# Nanobody mutations at a site on a Rhodococcus GDSL-like lipase

A lone tryptophan stood out in the binding site, a stretch of loops and helices rich in proline, valine and cysteine. The target was a GDSL-like lipase/acylhydrolase family protein from an unclassified Rhodococcus, possibly one domain of it, and the binder was a 125-residue nanobody. All structures and outcomes were computed, so each verdict reflects a predicted interface and not a laboratory measurement.

Target sequence: MRSLIQLEALSADTDLVTVTIGANDINLVTTAPCCLNPLPERYGTSCADAFTAGGVDQQRPLVDQVAPQWGTALDEIRAHAPNAEIVVVGYGTYTPPGGCPDRQPMWPRGADYLQNVIDSVDDAMAAQARSRAMAFVDIRTVTSGHDICADVSRAHYAGVVPAESAVPLHPTALGMQAIGAYVAEQIR

Starting nanobody: QVQLVESGGGSVQAGGSLRLSCAASGNISNFAVIGWFRQGPGKEREGVASINFILRQTYYTDSVKGRFTISQDNAKNTIYLQMNSLKPEDTAMYFCAGIYSSYNDDGELLLRWYWGRGTQVTVSS

Backbone model:
Amino acid sequence: MRSLIQLEALSADTDLVTVTIGANDINLVTTAPCCLNPLPERYGTSCADAFTAGGVDQQRPLVDQVAPQWGTALDEIRAHAPNAEIVVVGYGTYTPPGGCPDRQPMWPRGADYLQNVIDSVDDAMAAQARSRAMAFVDIRTVTSGHDICADVSRAHYAGVVPAESAVPLHPTALGMQAIGAYVAEQIR
Amino acid sequence: QVQLVESGGGSVQAGGSLRLSCAASGNISNFAVIGWFRQGPGKEREGVASINFILRQTYYTDSVKGRFTISQDNAKNTIYLQMNSLKPEDTAMYFCAGIYSSYNDDGELLLRWYWGRGTQVTVSS
């Protein structure tokens, strides 16, 4: 039962819908703990290797498999708000190339793998939006340099193992402000 | 609140063996990763061995691979470090530490470090 209450709030009088979907369908939050490793990077098999064993990426086909369901969800939104502009907002840049093993306990290849999966979700969602003549706002540039490895005063995302009570990989207050301002600029 | 308590340290001659234990007050199966760290005299703390419970993989530093074995006993809520063929260089304070997963009231996943207080291992020549 995905967002039934949200769909009921939409009507023919709705003029604008902004939406971000997809991460829950690929278990991204549960995948990140697989990549945690407190030892130096050279002492074992990365999660990237585990998820690509036998030369086949396990997460990329999952993105391709579920992407039509994201399209169906967009179609349902349009059906409930037939006169609205529908704007799909993607996910951002969470980690720089190579991550930051001294700050987030993941090996560089694991960090790169996770960001590649996120980028795949963005690309697939953009394709679903484009095929429906819906706008896609790519927030990777506005969040680049403000990832989980950035200084806390500038970060737009909480880390994978954040300070007590913070939720992993959720936008910070600064991040929500920056993303919101960027989205507003892009849909004017 | 989760606590980790180490035991089993002590003194041993080179070539001997010791088994360290780390008892958890929380459910040990809720750790995403847990392991052993050590800090020798005048040295920085370093990782020794770890388990990623989700991937079910164990990891070792080169200096201990083949001599040390990390394992778990879920019924006792405990992880172990079996240390064989001990060397004077293995002399250190040994710490158990891990990243514990839990869920908040909104159902969101939380990940947090917990550290034990350590147990001393001394290996004489």

Residues are numbered sequentially along each chain, not by an antibody scheme. Every mutation was in the binder, and each step was compared with the parent sequence, the best design up to that point.

Step 1. Y59R+R112K changed CDR2 and CDR3. Y59 had packed against target N37, G44, T45 and W107 and hydrogen-bonded to the T45 backbone, while R112 only grazed target V161. The variant was predicted to bind far worse. The model could not place it reliably. Arginine may have suited the uncharged surface around W107 poorly, but the two mutations were not separated.

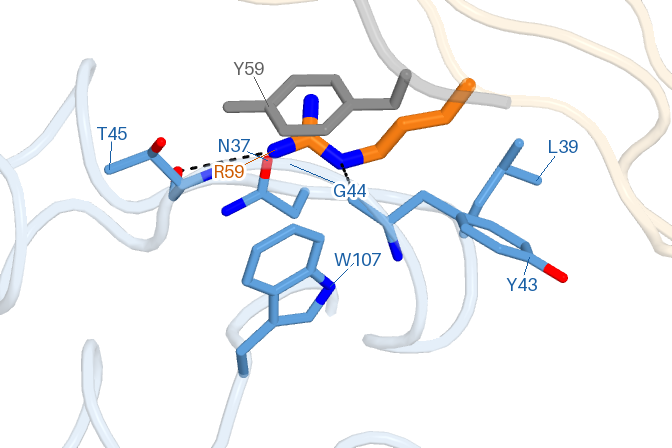
Y59R beside target N37, Y43, T45 and W107, with the old side chain gray, the new one orange and target residues blue. In every panel, a dashed line is a polar contact in that particular model; some don't hold up in repeat predictions, and the text doesn't count them.

Step 2. L55W+W113I replaced CDR2 L55, which lay against target C34 and C47, and CDR3 W113, which covered target P38, P105 and V161. The modelled interface deteriorated sharply, and no dependable pose emerged. Tryptophan may have crowded the cysteines, or isoleucine may have been too small to span the prolines and valine.

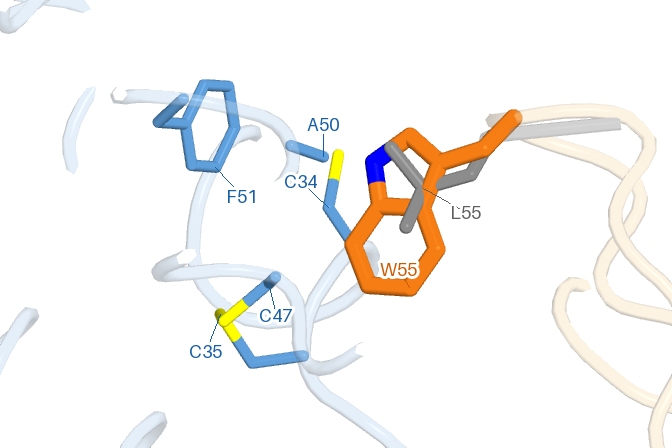
L55W, laid onto the earlier design's pose, near target C34, C47, A50 and F51.

Step 3. E108R+R112Q altered CDR3, where E108 rested on target V167 and R112 brushed target V161. By the model, this nanobody was much less likely to bind. Its placement was uncertain, leaving no contacts to explain the result, although the charge reversal at binder position 108 was a possible cause.

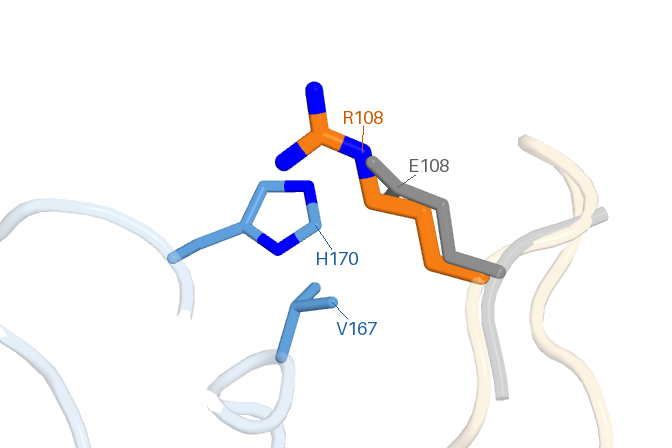
E108R, laid onto the earlier design's pose, near target V167 and H170.

Step 4. Y59M+L109P removed the tyrosine that touched target N37, G44, T45 and W107, along with a CDR3 leucine on target V29. Predicted binding was worse. M59 packed on target Y43, G44 and W107 but lacked the hydrogen bond to T45. P109 stayed on V29 and made a backbone hydrogen bond to target H170. Binder L111 traded target V160 for P33, I54 left target P33, and W113 left target P38, suggesting a less favorable seating of the loops.

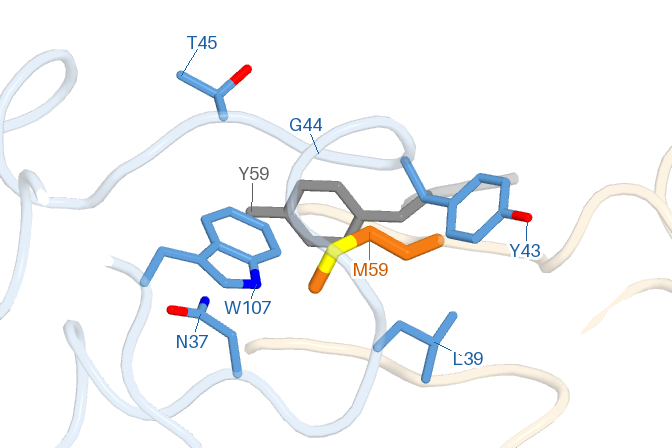
Y59M among target Y43, G44, T45 and W107.

Step 5. L111N changed only the CDR3 leucine nestled among target V160, V161 and P168. The modelled interface became far poorer, with no trustworthy pose. Asparagine is close to leucine in size, so polarity was the likely problem: these nonpolar side chains offer an amide no hydrogen-bonding partner.

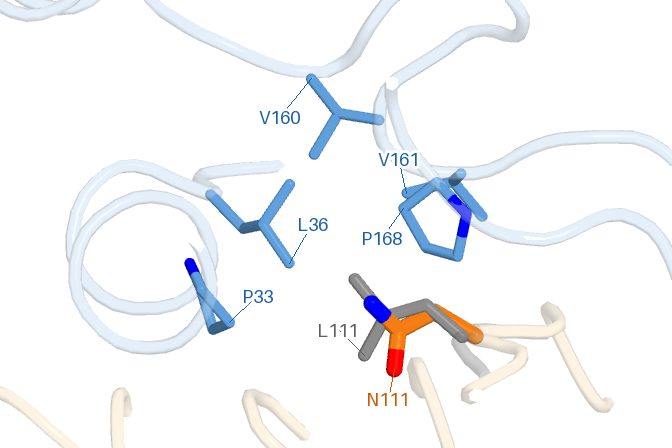
L111N, laid onto the earlier design's pose, near target V160, V161 and P168.

Step 6. Y59L+L109A again replaced the tyrosine beside target T45 and W107 and the leucine on target V29. The design was less likely to bind, by the model. L59 touched target Y43, G44 and W107, A109 kept V29, and binder Q57 gained a hydrogen bond to the target T45 backbone. As in step 4, binder L111 moved from target V160 to P33 and W113 lost target P38, though here W113 picked up V160. The recurring shift may have followed from losing either Y59 or L109.

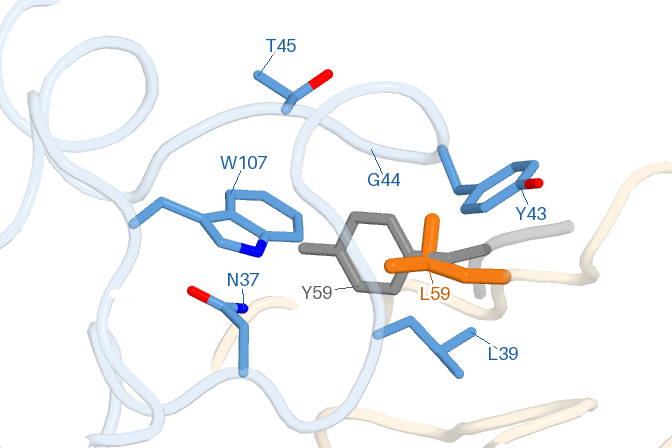
Y59L among target Y43, G44, T45 and W107.

Step 7. N52Q+Q57L lay within CDR2. N52 had hydrogen-bonded to the backbone of target C34 and L36, and Q57 sat at the fringe of target T45 and A50. The pair was predicted to bind much worse and yielded no reliable complex. Either a longer amide at 52 or the loss of one at 57 could have been responsible.

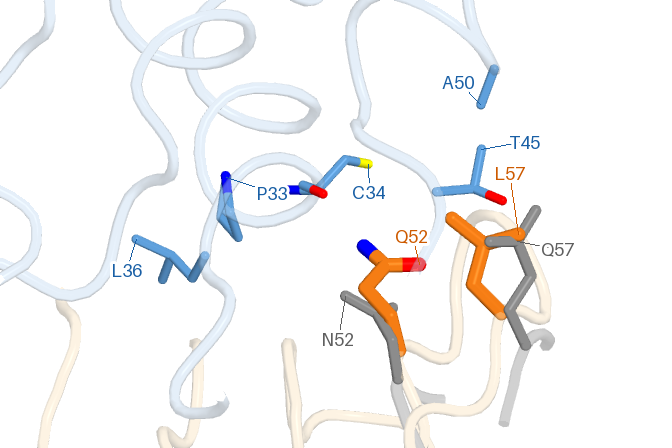
N52Q and Q57L near target P33, C34, L36, T45 and A50.

Step 8. N52Q+Y59I combined that change at the target C34 and L36 backbone with replacement of the tyrosine on target N37, G44, T45 and W107. The modelled interface improved, and this variant became the parent sequence. Q52 bonded to the backbone of target P33 and C34 and packed on C34, while I59 lay against target L39, Y43 and W107. Binder Q57 took over the hydrogen bond to T45, and binder F37 and I99 reached target L39 and V160, respectively. Isoleucine plausibly suited this hydrophobic patch, but neither mutation could be credited alone.

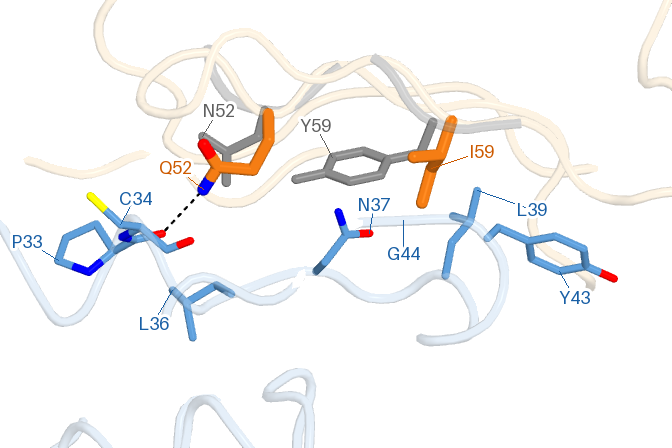
Y59I and N52Q near target P33, C34, L36, L39 and Y43.

Step 9. I59Y+E108R restored tyrosine where I59 touched target L39, Y43 and W107, and replaced E108, now against target H170. Predicted binding fell steeply. Y59 regained the T45 backbone bond and kept W107 but lost L39 and Y43, and R108 hardly reached H170. Binder T61 left target Y43, W113 left target P105, and a salt bridge between binder D106 and target R2 disappeared. E108R had now appeared in two large losses, which made it suspect without isolating it.

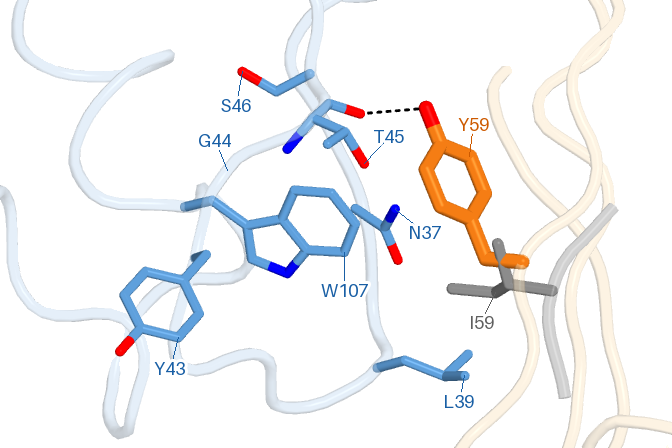
I59Y near target L39, Y43, T45 and W107.

Step 10. S50N enlarged a CDR2 serine that packed on target L39. The modelled interface was essentially unchanged, and the parent sequence was kept. N50 retained L39 and hydrogen-bonded to target N37. That gain may have been offset as binder F37 lost L39 and Q52 lost its bond to target P33 and its packing on C34.

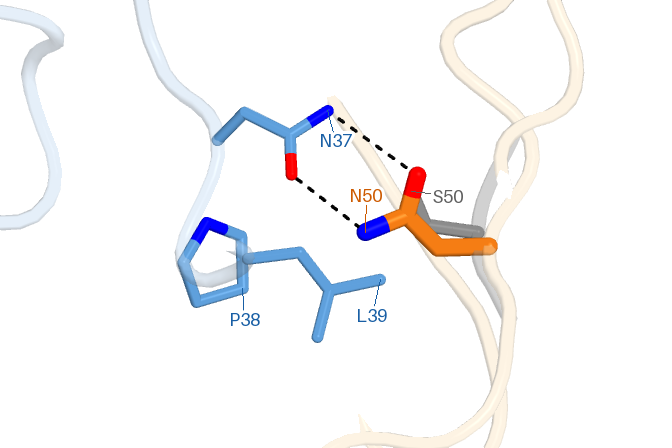
S50N beside target N37, P38 and L39.

Step 11. S50N+I54L repeated the mutation at target L39 and also replaced CDR2 I54, which rested on target P33 and C34. This combination was predicted to bind better and became the parent sequence. N50 again bonded to target N37, and L54 kept P33 and C34. The binder F37 contact with L39 and the binder D106 salt bridge were lost, but Q52 held its contacts. Comparison with step 10 pointed to I54L, at least alongside N50; leucine's different branching may have let the loop settle better.

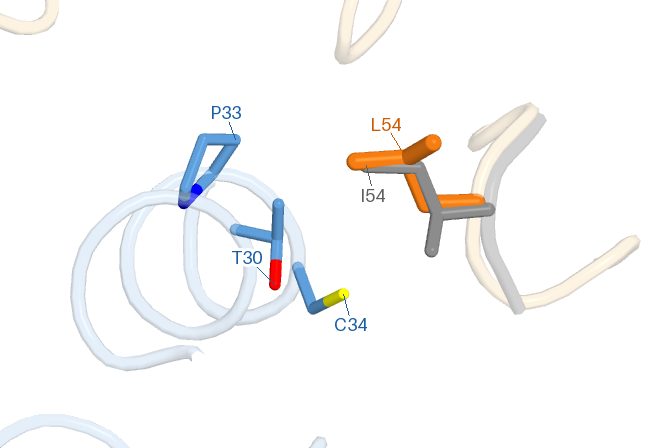
I54L beside target T30, P33 and C34.

Step 12. Q57L replaced a glutamine that now packed on target G44 and T45 and hydrogen-bonded to the T45 backbone. By the model, binding became far less likely, and no credible pose was found. Leucine cannot make that side-chain bond, which probably mattered here. Q57L may also have caused the loss in step 7, although Q57 had made little contact then.

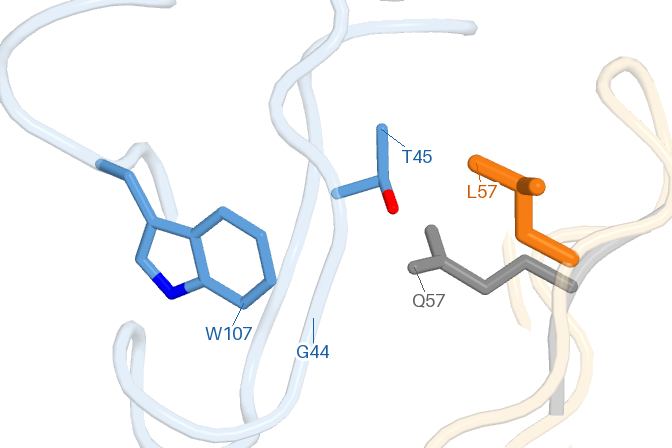
Q57L near target G44, T45 and W107.

Step 13. G107F put a ring on a CDR3 glycine that only skimmed target N24 and V29. Predicted binding stayed about level, so the mutation was not retained. F107 made only slight contact with V29, suggesting that the added bulk found little to pack against.

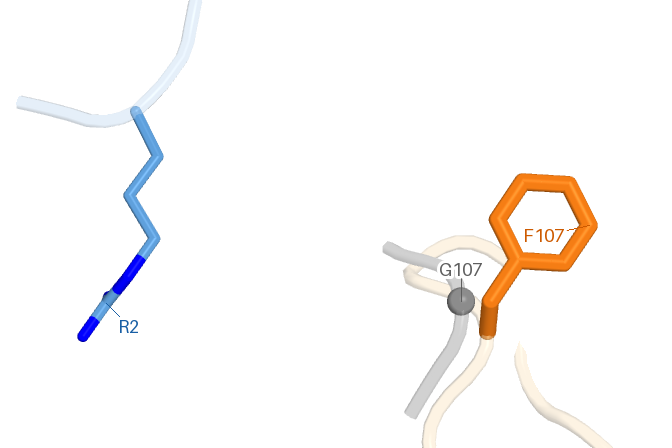
G107F with target R2.

Step 14. L54H+Y103S changed the leucine on target P33 and C34 and a CDR3 tyrosine on target V29. The model showed no clear difference, and the parent sequence stood. H54 kept only C34, and S103 scarcely touched V29. Binder Q52 gave up its P33 bond and C34 packing for a bond and packing with target N37, while binder T61 replaced N50 on target L39. These rearrangements may have balanced out.

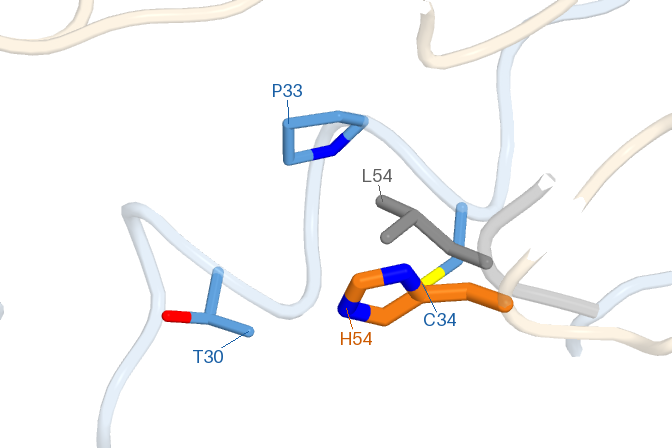
L54H beside target T30, P33 and C34.

Step 15. A32V enlarged a CDR1 alanine that touched target P33. The nanobody was more likely to bind, by the model, and became the parent sequence. V32 kept P33 and reached target L36, probably filling a small hydrophobic gap. In CDR3, E108 and L110 gained target V167 and L111 gained target V161. Binder Q52, Y103 and E108 lost packing on target C34, V29 and H170, respectively.

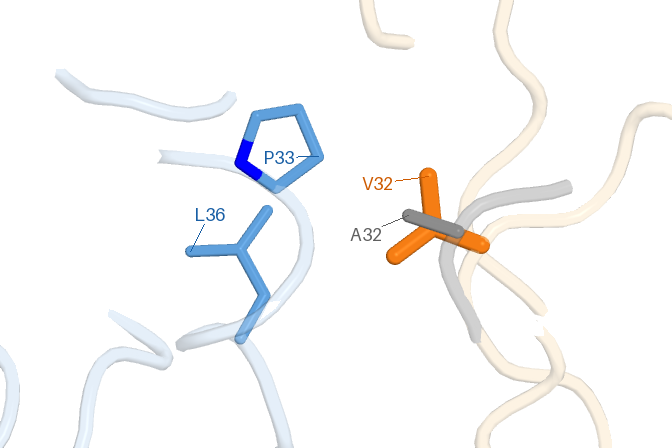
A32V beside target P33 and L36.

Step 16. L55F introduced a ring where leucine met target C34 and C47. The modelled interface deteriorated, and the mutation was dropped. F55 kept both cysteines and added target A50 and F51, while binder L111 and R112 gained contacts at target P33, A166 and S165. However, binder V32 lost target L36, and Q52 and L54 both lost P33. The ring appeared to extend its own reach at its neighbors' expense.

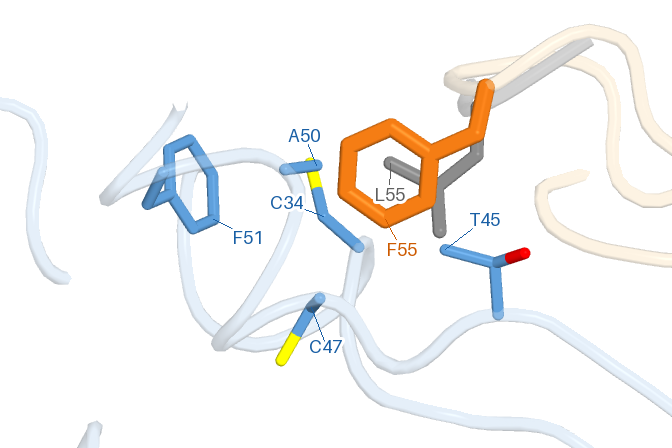
L55F near target C34, C47, A50 and F51.

Step 17. N50F+Q52F replaced both N50, which bonded to target N37 and packed on L39, and Q52, which bonded to the backbone of target P33, C34 and L36. The variant was predicted to bind far worse and could not be positioned with confidence. The rings probably crowded the site and left its polar groups without partners.

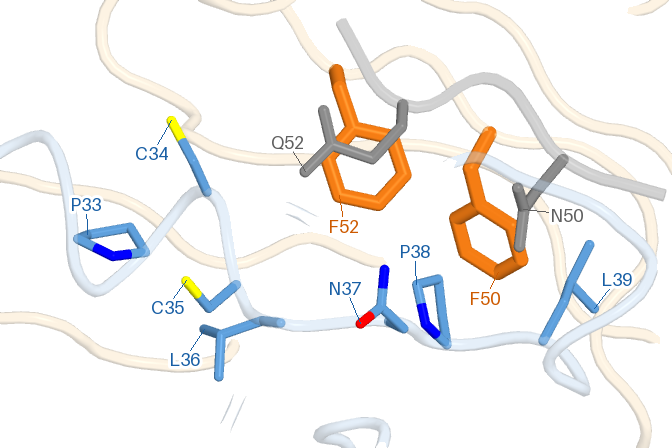
Q52F and N50F along target P33, C34, L36, N37 and L39.

Step 18. N50S+Y103F restored serine where N50 met target N37 and L39, and removed the hydroxyl from Y103, which lightly touched target T30. The prediction barely moved, leaving the parent sequence in place. S50 made the same contacts as asparagine, and F103 only grazed target V29. Either small polar residue seemed adequate at binder position 50.

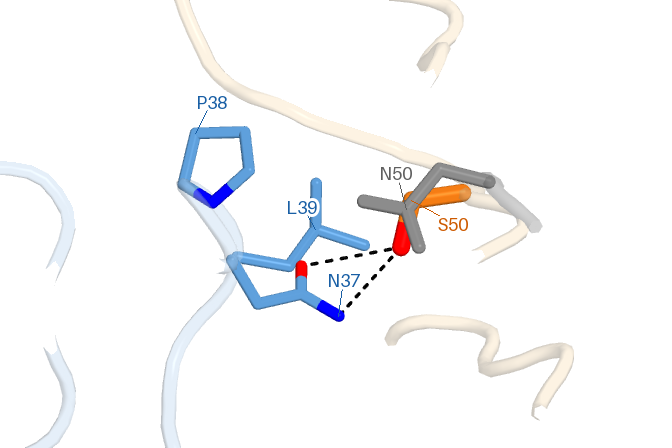
N50S beside target N37, P38 and L39.

The best design was that of step 15, carrying A32V+S50N+N52Q+I54L+Y59I. It had a confident modelled interface and was predicted to bind far better than the starting nanobody.

Final nanobody: QVQLVESGGGSVQAGGSLRLSCAASGNISNFVVIGWFRQGPGKEREGVANIQFLLRQTIYTDSVKGRFTISQDNAKNTIYLQMNSLKPEDTAMYFCAGIYSSYNDDGELLLRWYWGRGTQVTVSS

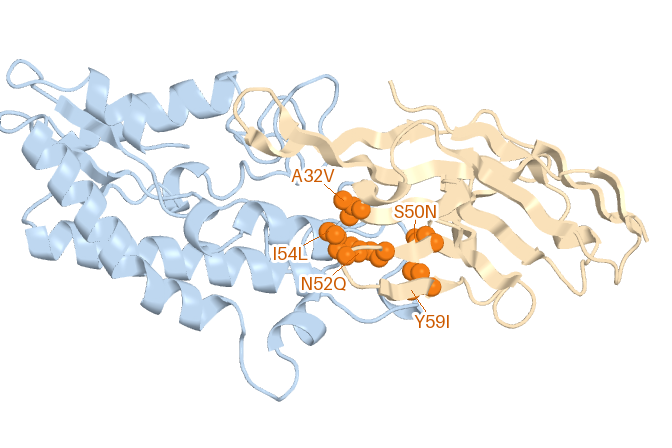
The whole final complex, with the target pale blue, the binder pale orange and side chains that differ from the start as orange spheres.

Overall, the predictions favored modestly sized hydrophobic side chains on this target's nonpolar patches: binder V32 on target P33 and L36, L54 on P33 and C34, L55 on C34 and C47, and I59, introduced together with Q52, on L39, Y43 and W107. In CDR3 they favored keeping L111 against target V160, V161 and P168. The best design also retained W113 on target P38 and V161, L109 on V29 and P33, and E108 on V167, although these were only tested in paired mutations.

Between the patches, the predictions favored hydrogen-bonding side chains: binder Q57 for the target T45 backbone, Q52 for the backbone of P33, C34 and L36, and asparagine or serine at binder position 50 for target N37. They disfavored a polar residue at binder 111, leucine at 57, an aromatic ring at 55, rings at 50 and 52 together and, less certainly, arginine at 108. Changes at the peripheral binder positions 103 and 107 brought no predicted gain, and new contacts offered no clear benefit when neighboring ones were lost.